Minibinder design against a bacterial DUF1801 domain-containing protein

The surface covered by the binder is made of loops and strands, with a short stretch of helix, on a bacterial DUF1801 domain-containing protein. All structures and binding effects described here are computational predictions, with no experimental measurement behind them.

Target sequence: MTRAKGPVTVPVDTNVDDFLATVPDARRRADAQRLRVVLAEVSGEPPVMWGPNIVGFGSHRGPTGDFFLVGFSPRKQNLVLYLAGGYAERHAETLARLGPHRTAKACLYLTRLDAVDEGVLRELVDASVRERRGTDRA

Starting binder, 63 residues: YRRFLRFTFEENRRLLIELMELMDELDEYEDEPAKRAAAEAKIRQYGMTIEEVEDFFYDLLSQ

Each step makes substitutions in the binder and is compared with the reference, the best design up to that point. The first reference is the starting binder, which has no settled position on the target.

Step 1 makes Leu16Asn in helix 1 and Leu61Gln in helix 3, where neither leucine has contacts that can be assigned. The pair is computed to be unfavorable. The placement stays uncertain, so contacts offer no explanation.

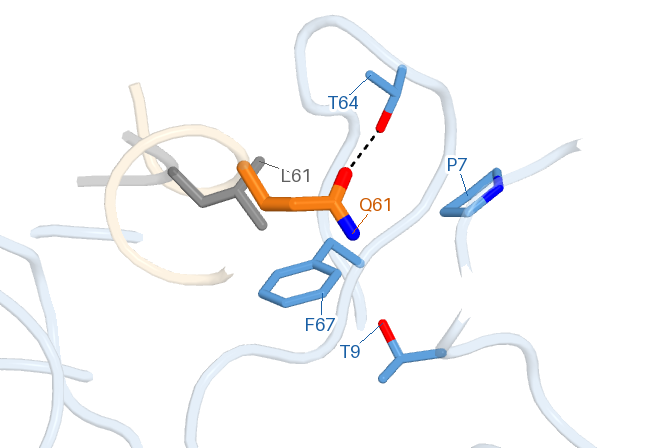
Leu61Gln near target Thr64 and Phe67, with the old binder overlaid on the new pose; old side chains are gray, new ones orange and target residues blue. These views use one predicted model apiece and draw its polar contacts as dashes; some don't hold up in repeat predictions, and the text doesn't count them.

Step 2 tries Leu60His and Leu61Glu, replacing neighboring helix 3 leucines with no known partners. These substitutions are predicted to destabilize the complex. No reliable pose emerges, though this step and the previous one both exchange hydrophobic side chains for polar ones.

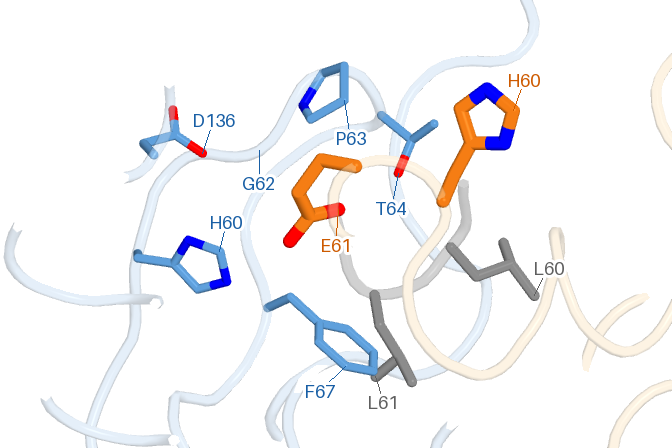
Leu60His and Leu61Glu near target His60, Pro63 and Phe67, with the old binder overlaid on the new pose.

Step 3 combines Phe9Leu in helix 1 with Glu51Asp in helix 3, again at positions without defined contacts. The computed effect is neutral. Both substitutions preserve the general chemistry, and the binder remains unplaced.

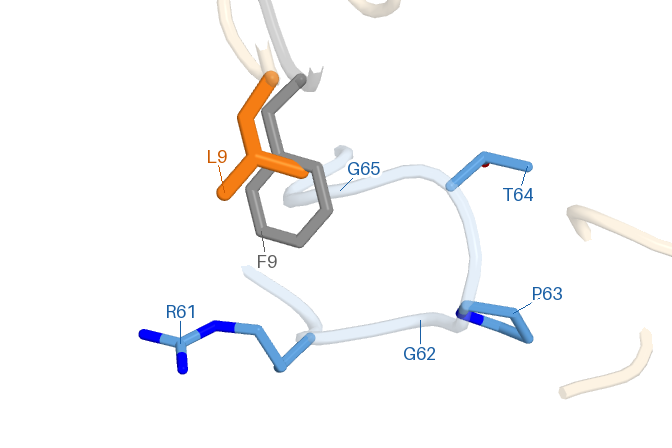
Phe9Leu beside the target loop from Arg61 to Gly65.

Step 4 makes Asp55Ser and Leu61Met, both in helix 3 and neither with established partners. The result is computed to be favorable and becomes the reference. The binder now has a defined pose, in which Ser55 hydrogen-bonds to target Lys105. Met61 nestles among target Phe67, Phe68, Leu83, Ala84, Ala106 and Arg132, and its backbone hydrogen-bonds to that of target Gly85. Flexible, unbranched methionine plausibly suits this largely hydrophobic pocket, but the two substitutions share the credit.

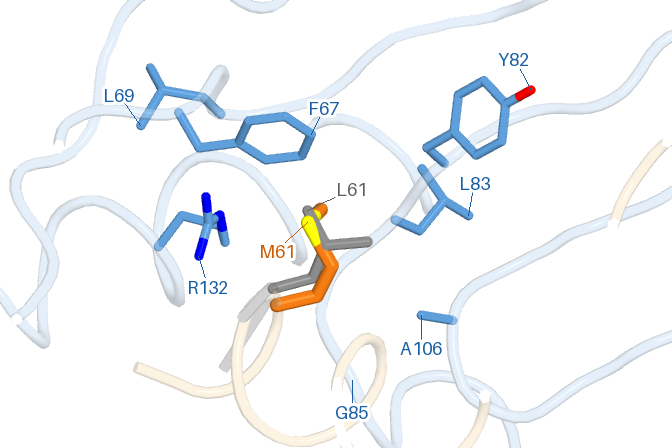
Leu61Met among target Phe67, Leu83, Gly85, Ala106 and Arg132.

Step 5 is Glu28Asp alone, in helix 1. The glutamate forms a salt bridge with target Arg75, lies against target Lys76 and hydrogen-bonds to its backbone. Shortening it is predicted to stabilize the complex, and Asp28 is carried forward. It keeps the salt bridge, rests against both basic residues and makes a backbone hydrogen bond to target Gln77. Binder Asp27 gains a hydrogen bond to target Asn78 and binder Phe57 reaches target Cys107, while binder Glu21 loses target Asn53 and Ile54. The shorter acid may seat the helix better against this basic loop.

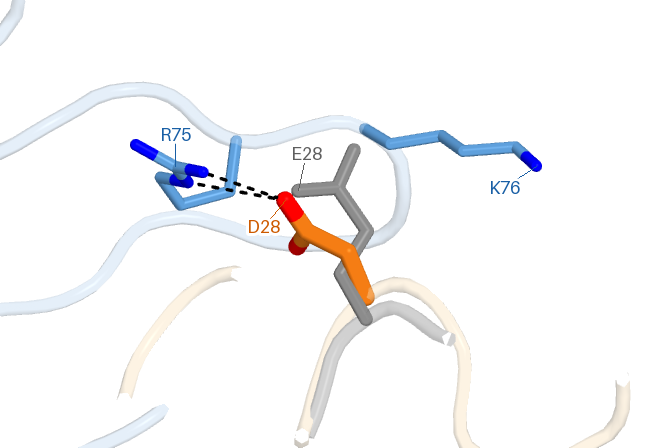
Glu28Asp beside target Arg75 and Lys76.

Step 6, Asn12Ser, alters a helix 1 residue that touches target Thr64 and hydrogen-bonds to its backbone. Predicted stability is essentially unchanged, and the reference stays. Serine only grazes Thr64, suggesting that the hydrogen bond adds little.

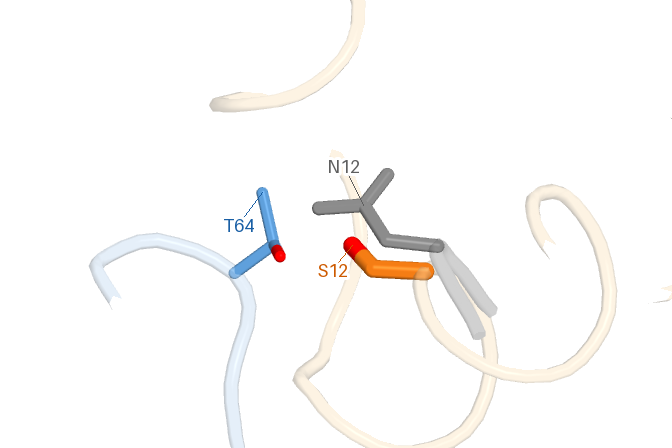
Asn12Ser next to target Thr64.

Step 7 pairs Glu25Trp with Met61Tyr. Glu25, in helix 1, just brushes target Arg75, while Met61 fills the hydrophobic pocket. The combination is computed to be unfavorable. Trp25 stays peripheral, and Tyr61 keeps target Phe67, Ala84 and Arg132 but loses Phe68, Leu83, Ala106 and the backbone bond to Gly85. A rigid ring probably fits the pocket poorly, although Trp25 may contribute to the loss.

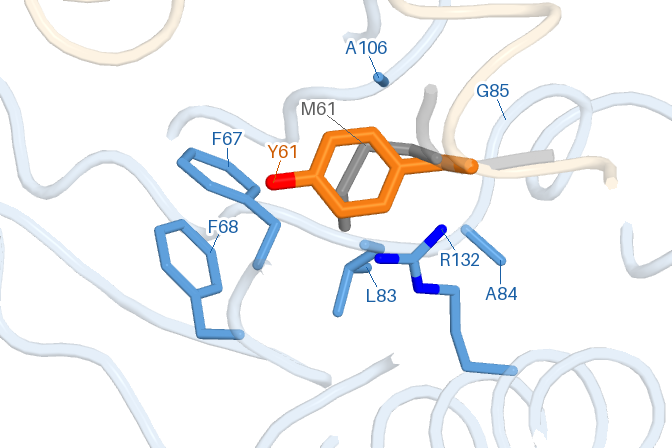
Met61Tyr with target Phe67, Phe68, Leu83, Ala84 and Arg132.

Step 8 introduces Arg13Phe, where the helix 1 arginine lies on target Trp50, and Met61Asn in the pocket. Together they are predicted to destabilize the complex strongly. Phe13 adds contacts with target Val8, Thr9 and Val10, but Asn61 retains only target Ala84 and Arg132, hydrogen-bonding to the latter. Binder Phe57 also leaves target Phe67, Tyr82 and Ala106. A short polar side chain likely underfills the pocket, though its effect is not separated from that of Phe13.

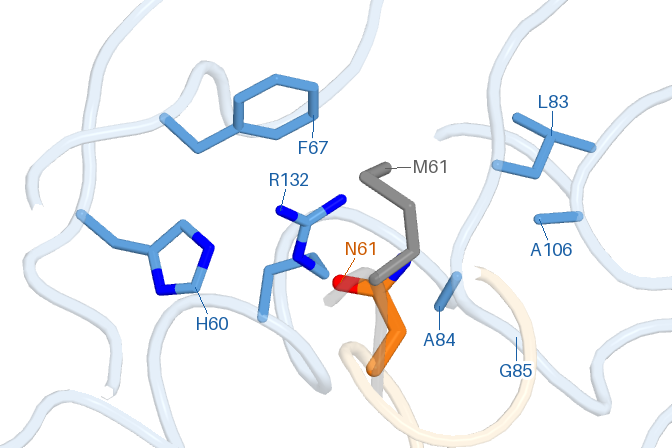
Met61Asn with target Phe67, Ala84, Ala106 and Arg132.

Step 9 makes Phe9Pro and Asp24Ala in helix 1. Phe9 rests on target Thr64 and Gly65, while Asp24 touches target Arg75 and hydrogen-bonds to target Tyr82. The prediction shows no appreciable change, so neither is adopted. Pro9 hardly reaches the loop, and Ala24 keeps only the Arg75 contact. The ring and the hydrogen bond both appear dispensable.

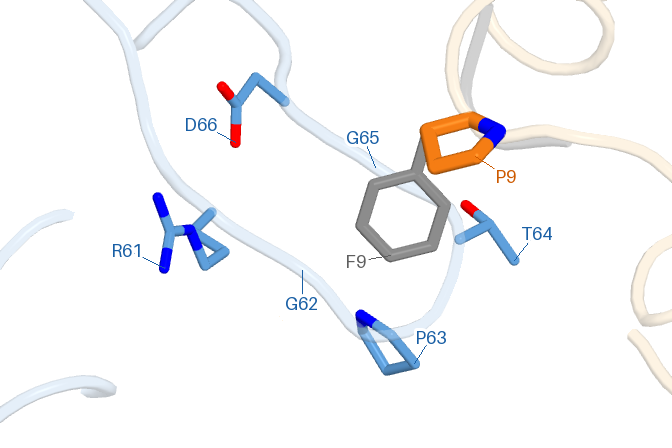
Phe9Pro beside target Thr64 and Gly65.

Step 10, Glu32Ala, replaces a binder loop residue that forms a salt bridge with target Lys76. This substitution is computed to be unfavorable. Alanine finds no lasting partner on the target, so the lost charge pair is the likely cause.

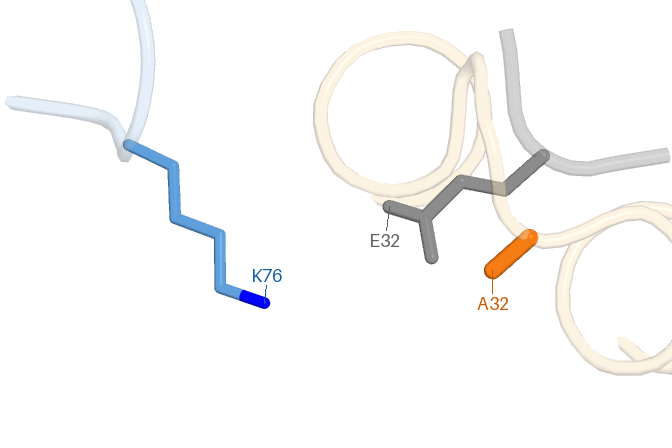
Glu32Ala near target Lys76.

Step 11 tests Glu25Tyr, at the position that skims target Arg75. It is computed to be neither favorable nor unfavorable, and is not kept. Tyrosine makes the same marginal contact. Tolerance of a ring here points toward Tyr61 as the problem in step 7, although tryptophan is larger than tyrosine.

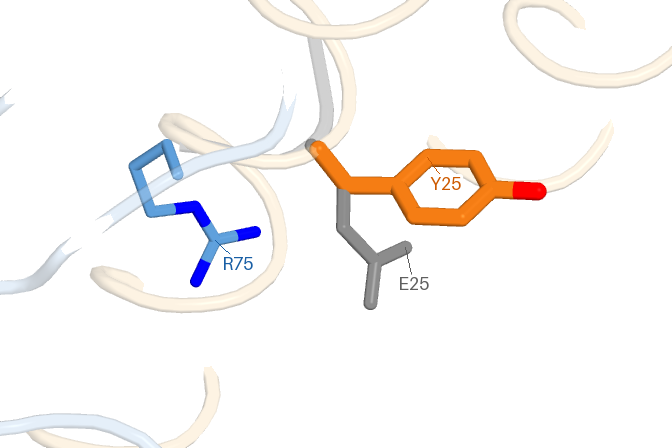
Glu25Tyr near target Arg75.

Step 12 combines Phe9Glu, at the contact with target Thr64 and Gly65, and Leu16Met, where the leucine leans on target Phe67. The pair is predicted to stabilize the complex and enters the reference. Glu9 forms a salt bridge with target Arg61 and still touches Gly65, while Met16 maintains the Phe67 contact. The new charge pair is a plausible reason, but a better fit by Met16 cannot be excluded.

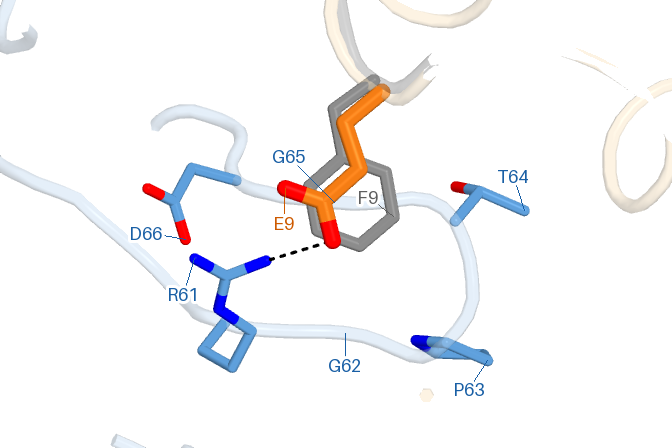
Phe9Glu with target Arg61, Thr64 and Gly65.

Step 13 makes Ile17Asp and Asp27Trp in helix 1. Ile17 sits against target Trp50 and Phe67. Asp27 hydrogen-bonds to target Asn78, forms a salt bridge with target Arg102 and touches target Tyr109. The outcome is computed to be highly unfavorable. The binder no longer has a dependable pose. Placing a charge against aromatic rings and swapping a paired acid for a bulky ring could each be responsible.

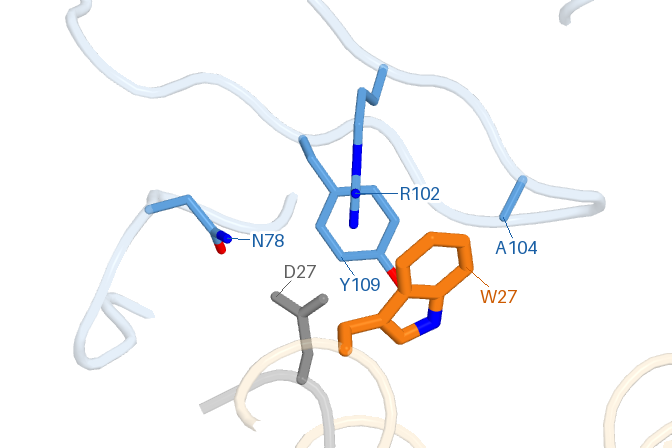
Asp27Trp near target Asn78, Arg102 and Tyr109.

Step 14 tries Ile17Ser, at the same aromatic contact, with Tyr58Gln in helix 3, where the tyrosine lies over target Gly85 and Lys105. A large destabilization of the complex is predicted. Gln58 keeps both partners, whereas Ser17 has only faint contact with target Trp50, Ile54 and Phe67. Lost hydrophobic bulk at position 17 is the likelier cause, though it is not tested alone.

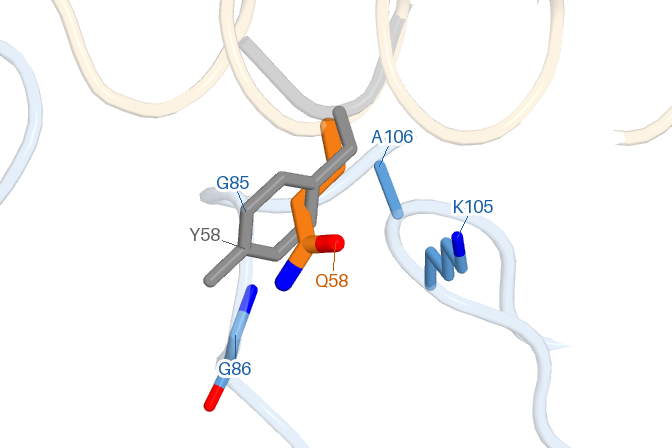
Tyr58Gln beside target Gly85 and Lys105.

Step 15 joins Asn12Leu, at the contact with target Thr64, to Gln63Asn at the binder's C-terminus. Gln63 touches target His60 and Thr135, hydrogen-bonding to the former and to the backbone of the latter. This combination is computed to be favorable and becomes the reference. Leu12 lies against Thr64 without a hydrogen bond, Asn63 moves onto target Pro63, and binder Glu9 also reaches Thr64. Nonpolar contact with this loop may outweigh the lost exposed hydrogen bonds, but neither substitution can be credited separately.

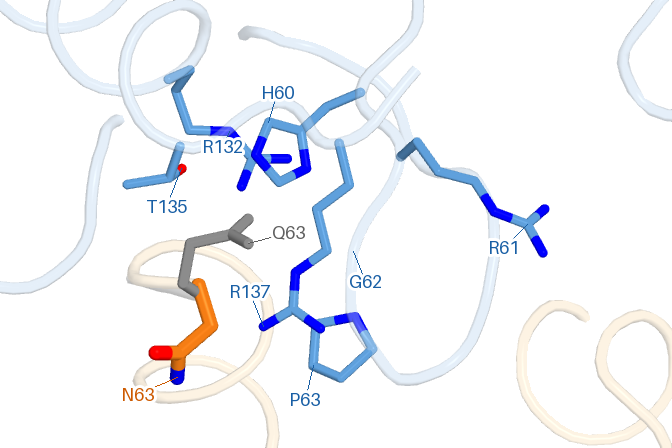
Gln63Asn near target His60, Pro63 and Thr135.

Step 16 makes Asp27His and Tyr58Glu. Asp27 pairs with target Asn78 and Arg102, and Tyr58 covers target Gly85 and Lys105. The two are predicted to destabilize the complex. His27 trades its partners for a hydrogen bond and contact with target Tyr109, while Glu58 keeps the tyrosine's neighbors. Binder Glu30 takes over the salt bridge with Arg102, but binder Lys35 comes close to the like-charged target Lys76. That repulsion, the loss of Asp27 or the missing ring at position 58 could account for the result.

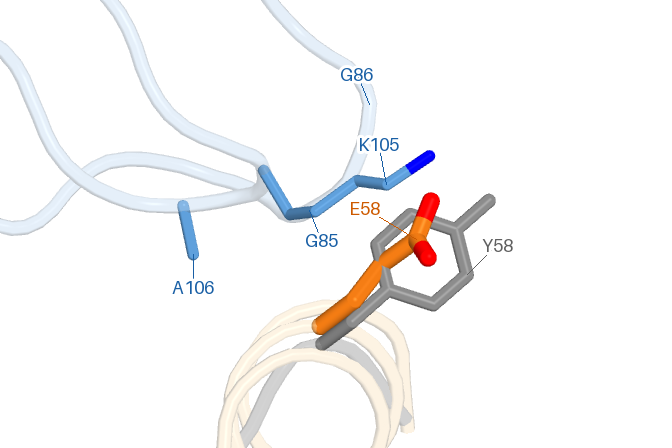
Tyr58Glu beside target Gly85 and Lys105.

The best design is the one from step 15, carrying Phe9Glu, Asn12Leu, Leu16Met, Glu28Asp, Asp55Ser, Leu61Met and Gln63Asn. It has a well-defined modelled interface and is computed to be far more favorable than the start.

Final binder: YRRFLRFTEEELRRLMIELMELMDELDDYEDEPAKRAAAEAKIRQYGMTIEEVESFFYDLMSN

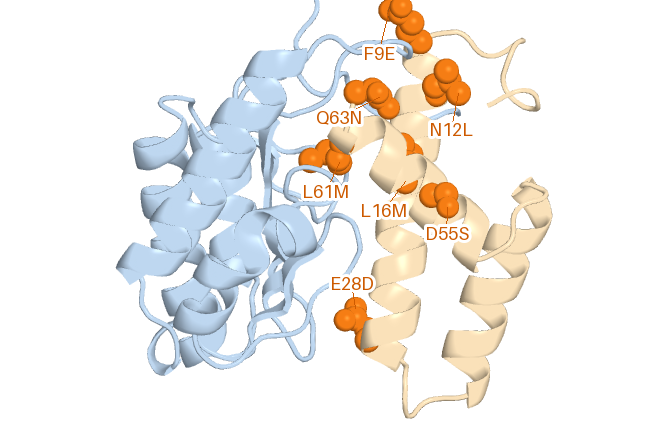
The final complex, with the target pale blue, the binder pale orange and side chains that differ from the start as orange spheres.

The predictions favor a hydrophobic center flanked by acids. In the center, binder Met61 fills the pocket around target Phe67, Phe68, Leu83 and Ala106, and binder Ile17 covers target Trp50 and Phe67. Binder Met16, Met20, Phe57 and Leu60 extend this nonpolar surface. At the edges, binder Asp28 and Glu32 meet target Arg75 and Lys76, and these two acids have the most direct support from single substitutions. Binder Asp27 and Glu9 add salt bridges to target Arg102 and Arg61.

Binder position 25 appears tolerant, and the hydrogen bonds from positions 12 and 24 seem optional. The predictions argue against removing the acid at position 32. On the evidence of paired substitutions, they also argue against polar residues at position 17, polar or aromatic residues at position 61, and replacing Asp27 or Tyr58.